# Computed mutational notes on a nanobody against a Bacteroidota RNA methyltransferase

The target is an RNA methyltransferase from Bacteroidota; the chain shown may be one domain of it. The binder is a nanobody, numbered sequentially along its chain rather than by an antibody scheme.

Target sequence: MAYNENTVQRIRGFLQHTGMDFYEKEMFRGICFMVDDKMCCAAHIDKASGANYLLCRIGDEAYAGALEKDYVIPMEFTGKSMKGYVYVIEDGFRSAKDLAYWLQLCVDFNPFAKRSKRK

Starting binder sequence: QVQLVESGGGLVQAGDSLRLSCAASGRGFSRLALGWFRQAPGKERERVASIEPSDGSTDYADSVKGRFTISRDNAKRTLYLQMNTLKPEDTAVYYCAAEEPLYYLYWGQGTQVTVSS

This is the structural model for those sequences.
């Protein structure tokens, strides 16, 4: 399993409740939630550990503060941190209140996110 | 950029095997998660199998576990899908794909697999 189905349903419910226009995109590494054709957040299971992660695109302003939390991991690609992106381990989003905190940061950043060109 | 070209599809009988190949060109092949999606007529596209670039770990859809095997050969820049014990339900267009970090897939053009009873 590349993602936890319960996590996907919790994210979907949040975005629907806020009235956001979004769609879901299945990837090899999980389910990506797209808002305004930009990645907002994703559900991801780490294959090595089996850990259930929430991937959050929160932008540079929130990034440093988010990394101070014990349950937050920087997202890395080829050994380099991807600024503005964090993984939250399940303890960091287990409650409805904690999940809403992270998802609201993603939603708040999304209008400022750079759009990727399709290839 | 990565370009992907599938081959090996065809018409087979239930119980047969097929091996799909995906030839890749362009930069970054060894750093991308690779895999296969399929789309049957009238159905949504579904993930079939994937293989990670770093440790080669694999993942399979429940419907193909134990029957399909994904593998990659970085020297040949080729991804494979060995499909054993094929069923009519496996009939679909099979797409090779490569995942960029965060949210983009590069797609091949697809190869048709048809499994008759």
């Amino acid at each position: 399993m590349a993602y936890n189905e319960n996590t996907v349903q919790r994210i979907r419910g949040f975005l629907q409740h806020t009235g956001m226009d979004f769609y879901e995109k299945e990837m090899f590494r999980g389910i990506c939630f797209m808002v305004d054709d930009k990645m907002c957040c994703a559900a991801h299971i780490d294959k090595a550990s089996g850990a259930n992660y929430l991937l959050c695109r929160i932008g540079d302003e929130a990034y440093a503060g988010a990394l101070e939390k014990d349950y937050v991991i920087p997202m890395e690609f080829t050994g380099k941190s991807m600024k503005g992106y964090v993984y939250v381990i399940e303890d960091g989003f287990r409650s409805a209140k904690d999940l809403a905190y992270w998802l609201q940061l993603c939603v708040d950043f999304n209008p400022f996110a750079k759009r990727s060109k399709r290839k | 950029q990565v370009q992907l070209v599938e081959s090996g599809g065809g018409l087979v009988q239930a119980g047969d095997s097929l091996r799909l190949s995906c030839a890749a060109s362009g930069r970054g092949f060894s750093r991308l998660a690779l895999g296969w999606f399929r789309q049957a007529p009238g159905k949504e596209r579904e993930r079939v199998a994937s293989i990670e670039p770093s440790d080669g770990s694999t993942d399979y859809a429940d419907s193909v576990k134990g029957r399909f095997t994904i593998s990659r050969d970085n020297a040949k820049r080729t991804l494979y899908l060995q499909m054993n014990t094929l069923k009519p339900e496996d009939t679909a267009v099979y797409y090779c794909a490569a995942e960029e970090p965060l949210y983009y897939l590069y797609w091949g053009q697809g190869t048709q697999v048809t499994v008759s009873s």

All structures here are computed models, and every reported effect rests on a structure prediction model's scoring of the interface, not on a measurement.

## L34->T, S50->T, A98->I, E99->R

In the starting binder, L34 (CDR1) and A98 (CDR3) lie at the margin of the target's F28, and S50 (CDR2) packs against it. E99 (CDR3) does more: it packs on M27, F28 and R29, hydrogen-bonds to the backbone of F28 and R29, and forms a salt bridge with R29. Binding of the target after these four mutations is predicted to deteriorate greatly, so the starting binder remains the baseline. The variant's model is too uncertain to read contacts from. A likely factor is R99, which sets a positive charge against the target's R29, but the four changes are not separated.

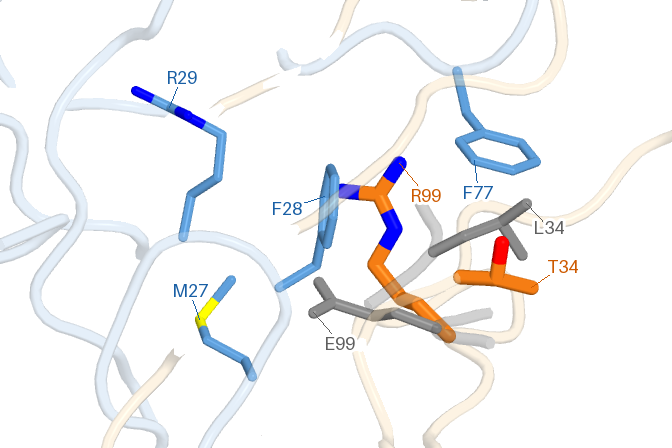
Close-up of E99->R and L34->T, with the old side chains gray, the new ones orange, and target residues M27, F28, R29 and F77 blue. Throughout, dashed lines are the polar contacts of just the one model drawn; the text follows the consensus of the predictions, so the two can differ.

## S50->R, S57->G

Both positions are in CDR2. S50 packs on the target's F28, and S57 sits at the edge of K47. This binder carrying R50 and G57 is predicted to underperform the baseline by a wide margin, and neither mutation is kept. No reliable pose is available for the new residues. Arginine is large and positively charged, a doubtful replacement for a small serine in a region that includes the target's K47.

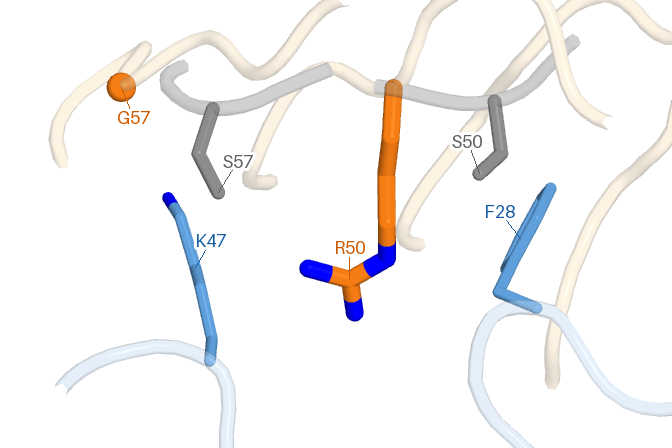
Close-up of S50->R and S57->G, with target residues F28 and K47.

## L102->R, L105->I

These CDR3 leucines touch different parts of the target: L102 packs on M82 and Y85, L105 on M27 and F28. The interaction between the target and the double variant is predicted to suffer, plainly though not drastically, and the baseline stands. The model does not place the new side chains with confidence. Both leucines have nonpolar neighbors, so a charge at 102 or an altered shape at 105 could be responsible; the pair leaves this open.

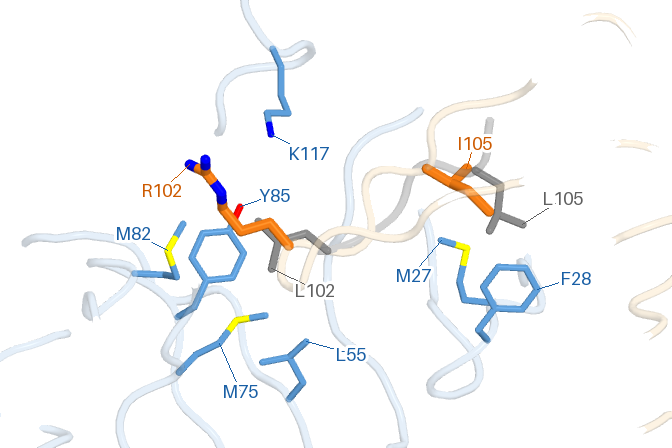
Close-up of L102->R and L105->I, with target residues M27, F28, L55, M75, M82, Y85 and K117.

## L34->W, S50->D

L34 again lies at the margin of the target's F28, on which S50 packs. Predicted effect on affinity of W34 with D50: beneficial. Both mutations enter the baseline. W34 still only grazes F28, while D50 keeps its packing there and adds a salt bridge with the target's K47. That new pairing of opposite charges plausibly contributes, although W34 arrives at the same time and cannot be ruled out.

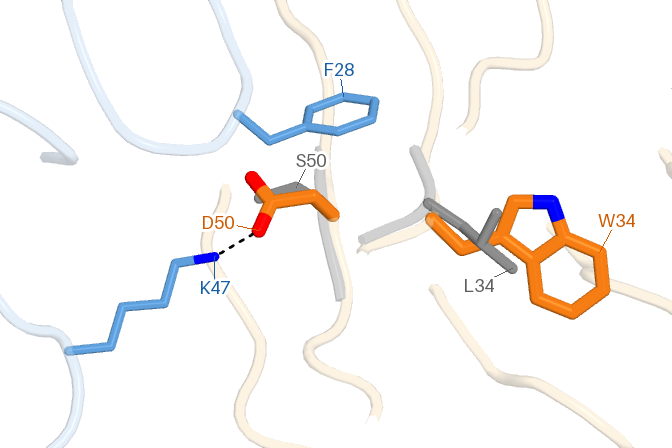
Close-up of S50->D and L34->W, with target residues F28 and K47.

## D59->Y, E99->S, Y104->R, L105->A

D59 (CDR2) sits loosely near the target's M1, A2 and K47. In CDR3, E99 holds F28 and R29 by hydrogen bonds and a salt bridge, Y104 packs on K117, and L105 packs on M27 and F28. The four mutations are predicted to leave the binder's hold on the target much looser than the baseline's, and none is carried forward. The new contacts cannot be read. The variant gives up two acids near basic target residues, brings a positive charge toward K117 and trims a nonpolar side chain, any of which may matter.

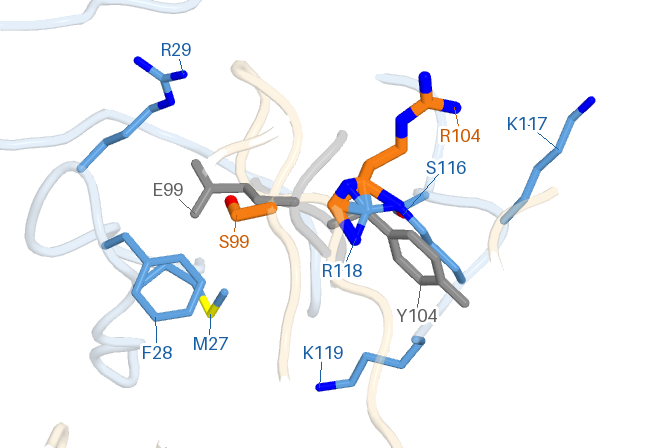
Close-up of E99->S and Y104->R, with target residues M27, F28, R29, S116, K117, R118 and K119.

## D50->L, E52->L

Both CDR2 acids engage basic target residues. D50 packs on F28 and pairs with K47; E52 forms salt bridges with R29 and K47. Swapping in two leucines is predicted to leave the binder a far weaker one, and the baseline keeps its acids. No dependable pose shows where the leucines go. The likely cost is the joint loss of negative charge facing R29 and K47, with the share of each position unknown.

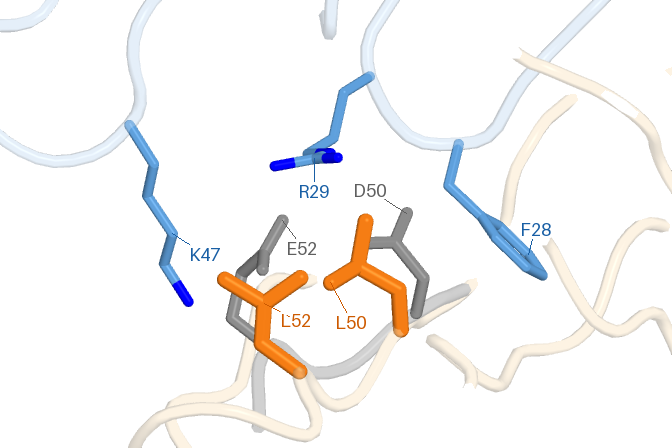
Close-up of E52->L and D50->L, with target residues F28, R29 and K47.

## R31->H, L102->R

R31 (CDR1) packs on the target's T78, and L102 (CDR3) on M75, M82 and Y85. Binding of the target after R31->H and L102->R is predicted to remain comparable, so the baseline is not replaced. H31 reaches F77 as well as T78. R102 keeps M82 and Y85 but loses M75. Arginine's long side chain may preserve enough packing to offset its charge, which makes R102 tolerable in this pairing.

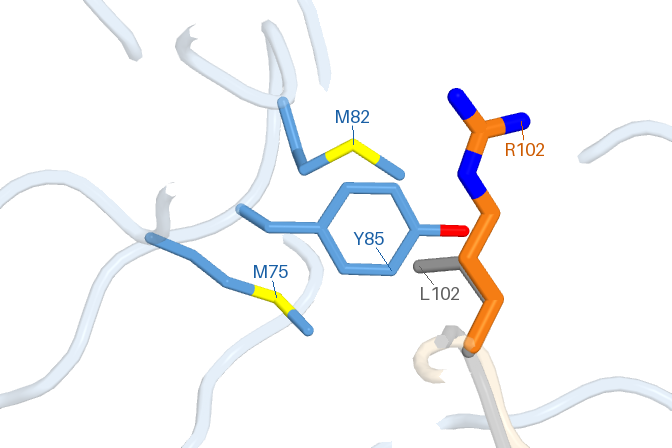
Close-up of L102->R, with target residues M75, M82 and Y85.

## D59->E, Y103->W

D59 is at the edge of the target's M1, A2 and K47. Y103 (CDR3) is more deeply engaged, packing on M27, R29, C32, A42 and L55, with a side-chain hydrogen bond to the backbone of R29 and a backbone hydrogen bond to K25. This binder carrying E59 and W103 is predicted to match the baseline, which stays unchanged. E59 hydrogen-bonds to the backbone of M1 and A2, and W103 gains packing on G30 and H44. Against that, both Y103 hydrogen bonds and the E52 salt bridge with R29 disappear, so gains and losses may cancel.

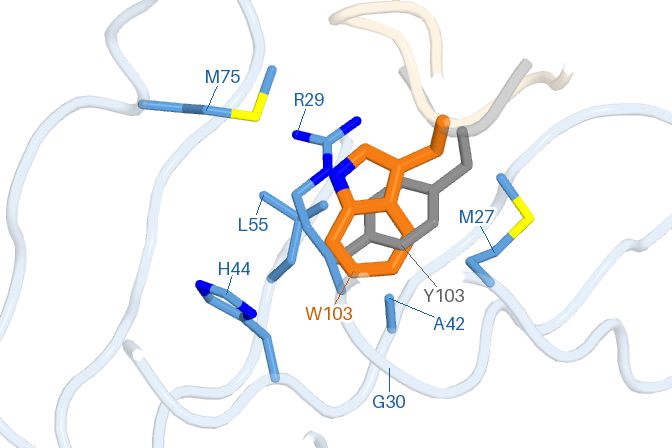
Close-up of Y103->W, with target residues M27, R29, G30, A42, H44, L55 and M75.

## A33->I, L102->F

A33 (CDR1) packs on the target's F28, and L102 on M75, M82 and Y85. The interaction between the target and this variant is predicted to benefit, and I33 and F102 join the baseline. I33 now covers R29 as well as F28. F102 shifts to a different set of neighbors: R29, C32, A42, H44, L55 and M75. E99 loses its salt bridge with R29, yet the prediction still improves. Larger nonpolar side chains over this mostly nonpolar surface are a reasonable explanation, with credit shared between them.

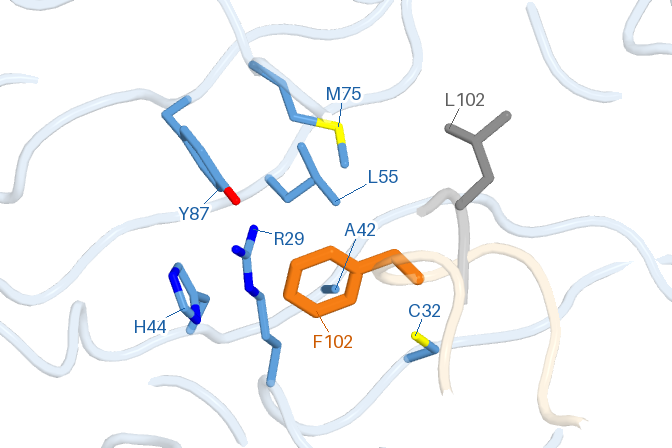
Close-up of L102->F, with target residues R29, C32, A42, H44, L55, M75 and Y87.

## E99->D, Y103->F

E99 packs on the target's M27 and F28 and hydrogen-bonds to the backbone of F28 and R29. Y103 now packs on S116. Predicted effect on affinity of D99 with F103: none expected, and the baseline is retained. The shorter D99 keeps its hydrogen bond to F28 but loses the one to R29. F103 turns to M75, M82 and Y85, and this nonpolar packing may compensate.

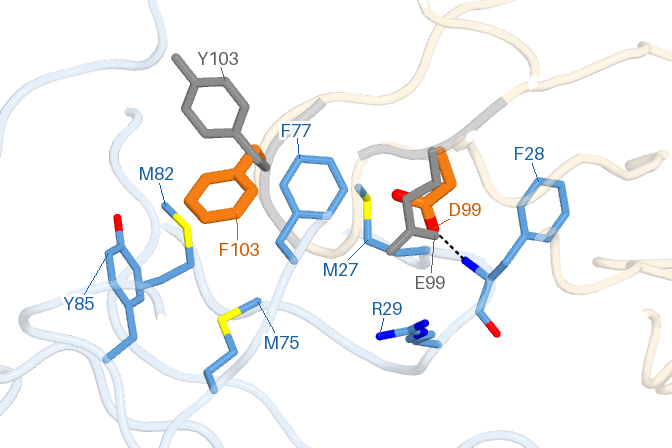
Close-up of Y103->F and E99->D, with target residues M27, F28, R29, M75, F77, M82 and Y85.

## D59->S, Y104->D

D59 hydrogen-bonds to the backbone of the target's M1 and packs on M1 and K47. Y104 packs on R118 and K119 and hydrogen-bonds to the backbone of K119. The two mutations are predicted to leave the binder's hold on the target about as it was, and the baseline does not change. S59 keeps only K47. D104 moves to S116 and the backbone of K117. Elsewhere, E99 regains its salt bridge with R29 while E52 loses its own, an exchange that fits a neutral result.

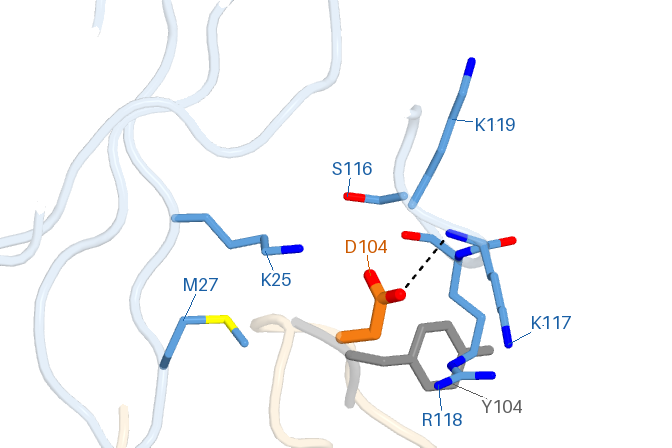
Close-up of Y104->D, with target residues K25, M27, S116, K117, R118 and K119.

## D50->S, S57->G, F102->N, Y103->D

D50 packs on the target's F28 and pairs with K47, on which S57 also packs. F102 covers R29, C32, A42, H44, L55 and M75, while Y103 packs on S116. Swapping in these four residues is predicted to leave a weaker binder, and the baseline keeps all four originals. S50 retains F28 but not the salt bridge, and G57 has no steady contact. N102 merely skirts Y85, while D103 moves to M34 and M39. The emptied nonpolar site of F102 is the most visible loss, though not an isolated one.

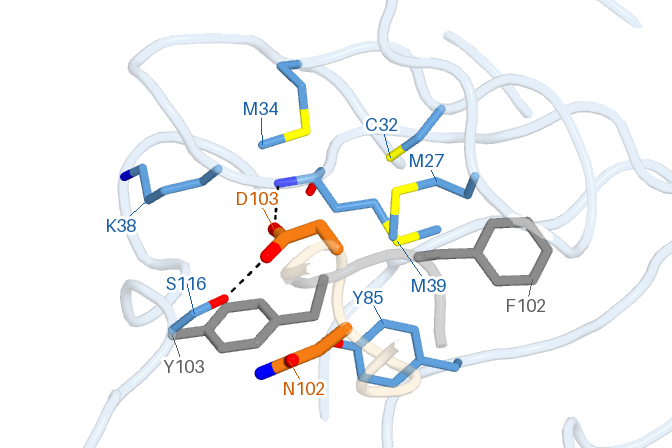
Close-up of F102->N and Y103->D, with the old binder laid onto the new pose and target residues M27, C32, M34, K38, M39, Y85 and S116.

## R31->E, D50->S, Y103->E, Y104->T

R31 lies at the margin of the target's F77 and T78. D50 packs on F28 and pairs with K47, Y103 packs on S116, and Y104 engages R118 and K119. Binding of the target after these four mutations is predicted to improve, and all four enter the baseline. E31 stays marginal, S50 keeps F28 without the salt bridge, and T104 sits loosely near K25 and M27. E103 adds a hydrogen bond to S116, and F102 gains M27. The new polar contact may help; the D50 salt bridge is evidently dispensable in this combination.

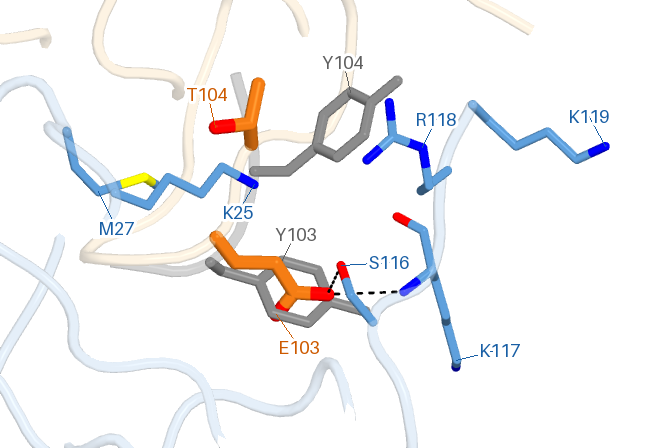
Close-up of Y103->E and Y104->T, with target residues K25, M27, S116, K117, R118 and K119.

## E99->D, L105->F

E99 packs on the target's M27 and F28 and hydrogen-bonds to the backbone of F28. L105 now only skirts R118 and K119. This binder carrying D99 and F105 is predicted to fall far short of the baseline, which is kept. D99 retains packing on F28 but loses M27 and the hydrogen bond. F105 packs on M27 and F28, while F102 loses G30 and H44. The bulk of F105 may disturb its surroundings, but the shortened acid is an equally open explanation.

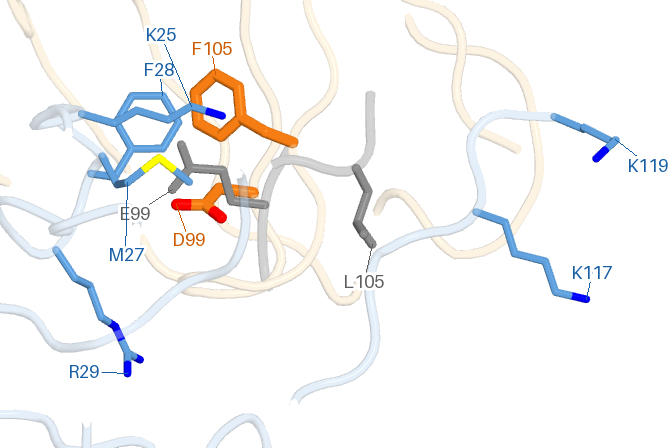
Close-up of E99->D and L105->F, with target residues K25, M27, F28, R29, K117 and K119.

## E31->Q, P101->G

E31 is at the margin of the target's F77 and T78. P101 (CDR3) packs on R29, M75 and F77. The interaction between the target and the double variant is predicted to suffer plainly, and neither mutation is adopted. Q31 packs on T78, but G101 is left at the edge of F77, where I33 and P53 also lose contact. Glycine has no side chain to replace proline's packing, a likely part of the cost.

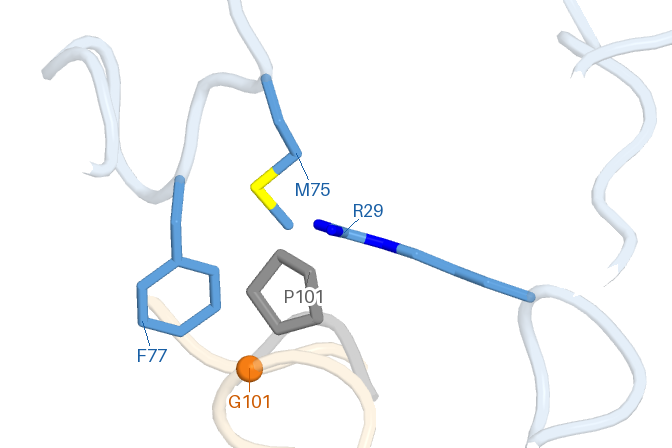
Close-up of P101->G, with target residues R29, M75 and F77.

## P53->L, Y106->I

P53 (CDR2) packs on the target's F77, whereas Y106 (CDR3) has no steady target contact. Predicted effect on affinity of L53 with I106: strongly detrimental, so the baseline stands. L53 loses F77, and I106 packs on R118. R47, in the framework, also gives up its contacts with E26. The lost proline packing may contribute, but the contacts do not fully explain so large a drop.

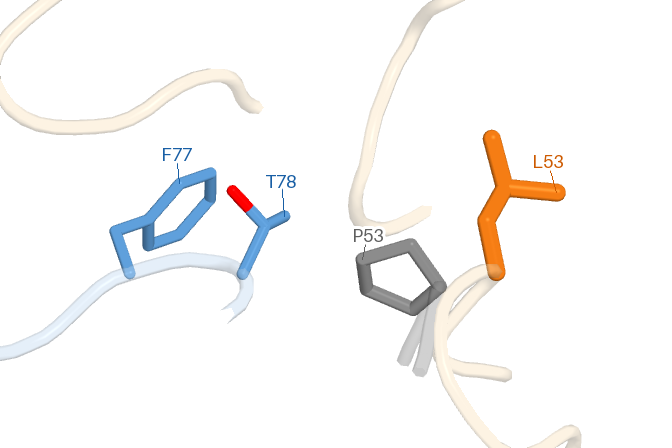
Close-up of P53->L, with target residues F77 and T78.

## G35->A, S50->P, D59->N, L105->D

G35 (CDR1) lies near the target's F28, on which S50 packs. D59 packs on K47 and pairs with it, and L105 skirts R118 and K119. The four mutations are predicted to leave the binder's hold on the target far looser, and all are dropped. The contacts of the variant cannot be read reliably. N59 removes the charge that pairs with K47, one plausible cost among four unseparated changes.

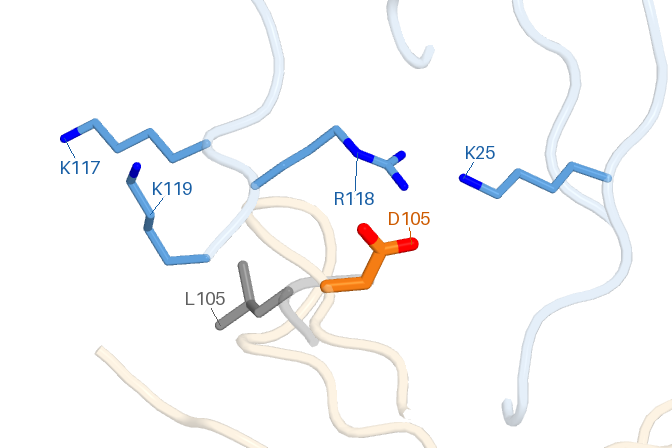
Close-up of L105->D, with the variant laid onto the earlier design's pose and target residues K25, K117, R118 and K119.

## S50->T, S54->N

S50 packs on the target's F28, and S54 (CDR2) sits at the edge of T78. Swapping in T50 and N54 is predicted to leave a plainly weaker binder, and the baseline keeps both serines. T50 and N54 hold the same contacts as the residues they replace; the only listed loss is P101's packing on R29. The contacts therefore explain little, though added bulk at either site may be unwelcome.

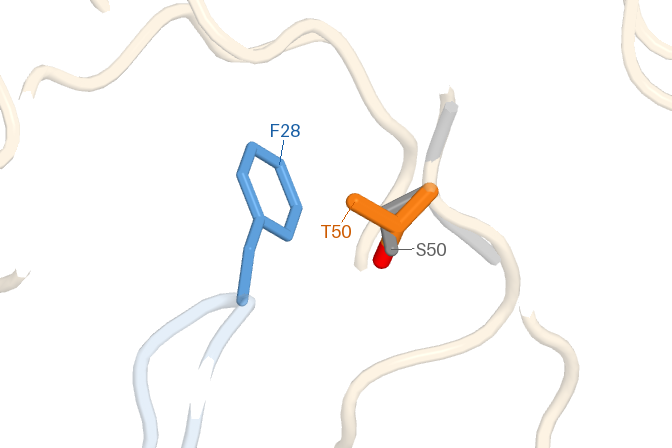
Close-up of S50->T, with target residue F28.

## Final design

The best design overall is the variant that introduced E31, S50, E103 and T104, built on W34, I33 and F102. Position 50 is back to its original serine. The design is predicted to be far better than the starting binder, with moderate confidence in its interface.

Final binder sequence: QVQLVESGGGLVQAGDSLRLSCAASGRGFSELIWGWFRQAPGKERERVASIEPSDGSTDYADSVKGRFTISRDNAKRTLYLQMNTLKPEDTAVYYCAAEEPFETLYWGQGTQVTVSS

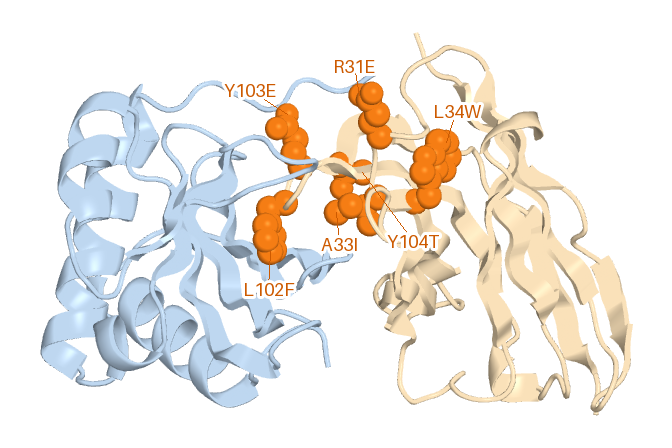
The whole final complex, with the target pale blue, the binder pale orange, and side chains that differ from the start shown as orange spheres.

## What this target favors in a binder

The predictions favor a nonpolar core with acids around it. F102 is central, covering the target's M27, C32, A42, H44 and L55. An aromatic residue suits this site; arginine is tolerated in one pairing, and asparagine appears in a losing group. I33, P53 and P101 add packing around F77, and the groups that alter either proline fare worse.

Acids suit the target's basic residues. E52 pairs with R29 and D59 with K47, though E59 and S59 are also tolerated. Position 99 is best kept as glutamate: aspartate is neutral in one pair and strongly unfavorable in another, and groups with arginine or serine do badly.

Position 50 favors a small side chain, serine or aspartate. Arginine, leucine, proline and threonine all occur in losing groups. L105 is best left alone, since every group that changes it loses. Positions 103 and 104 are more permissive, with E103 and T104 present in the best design.

Most mutations were tested together, so these preferences are predictions about combinations as much as about single residues.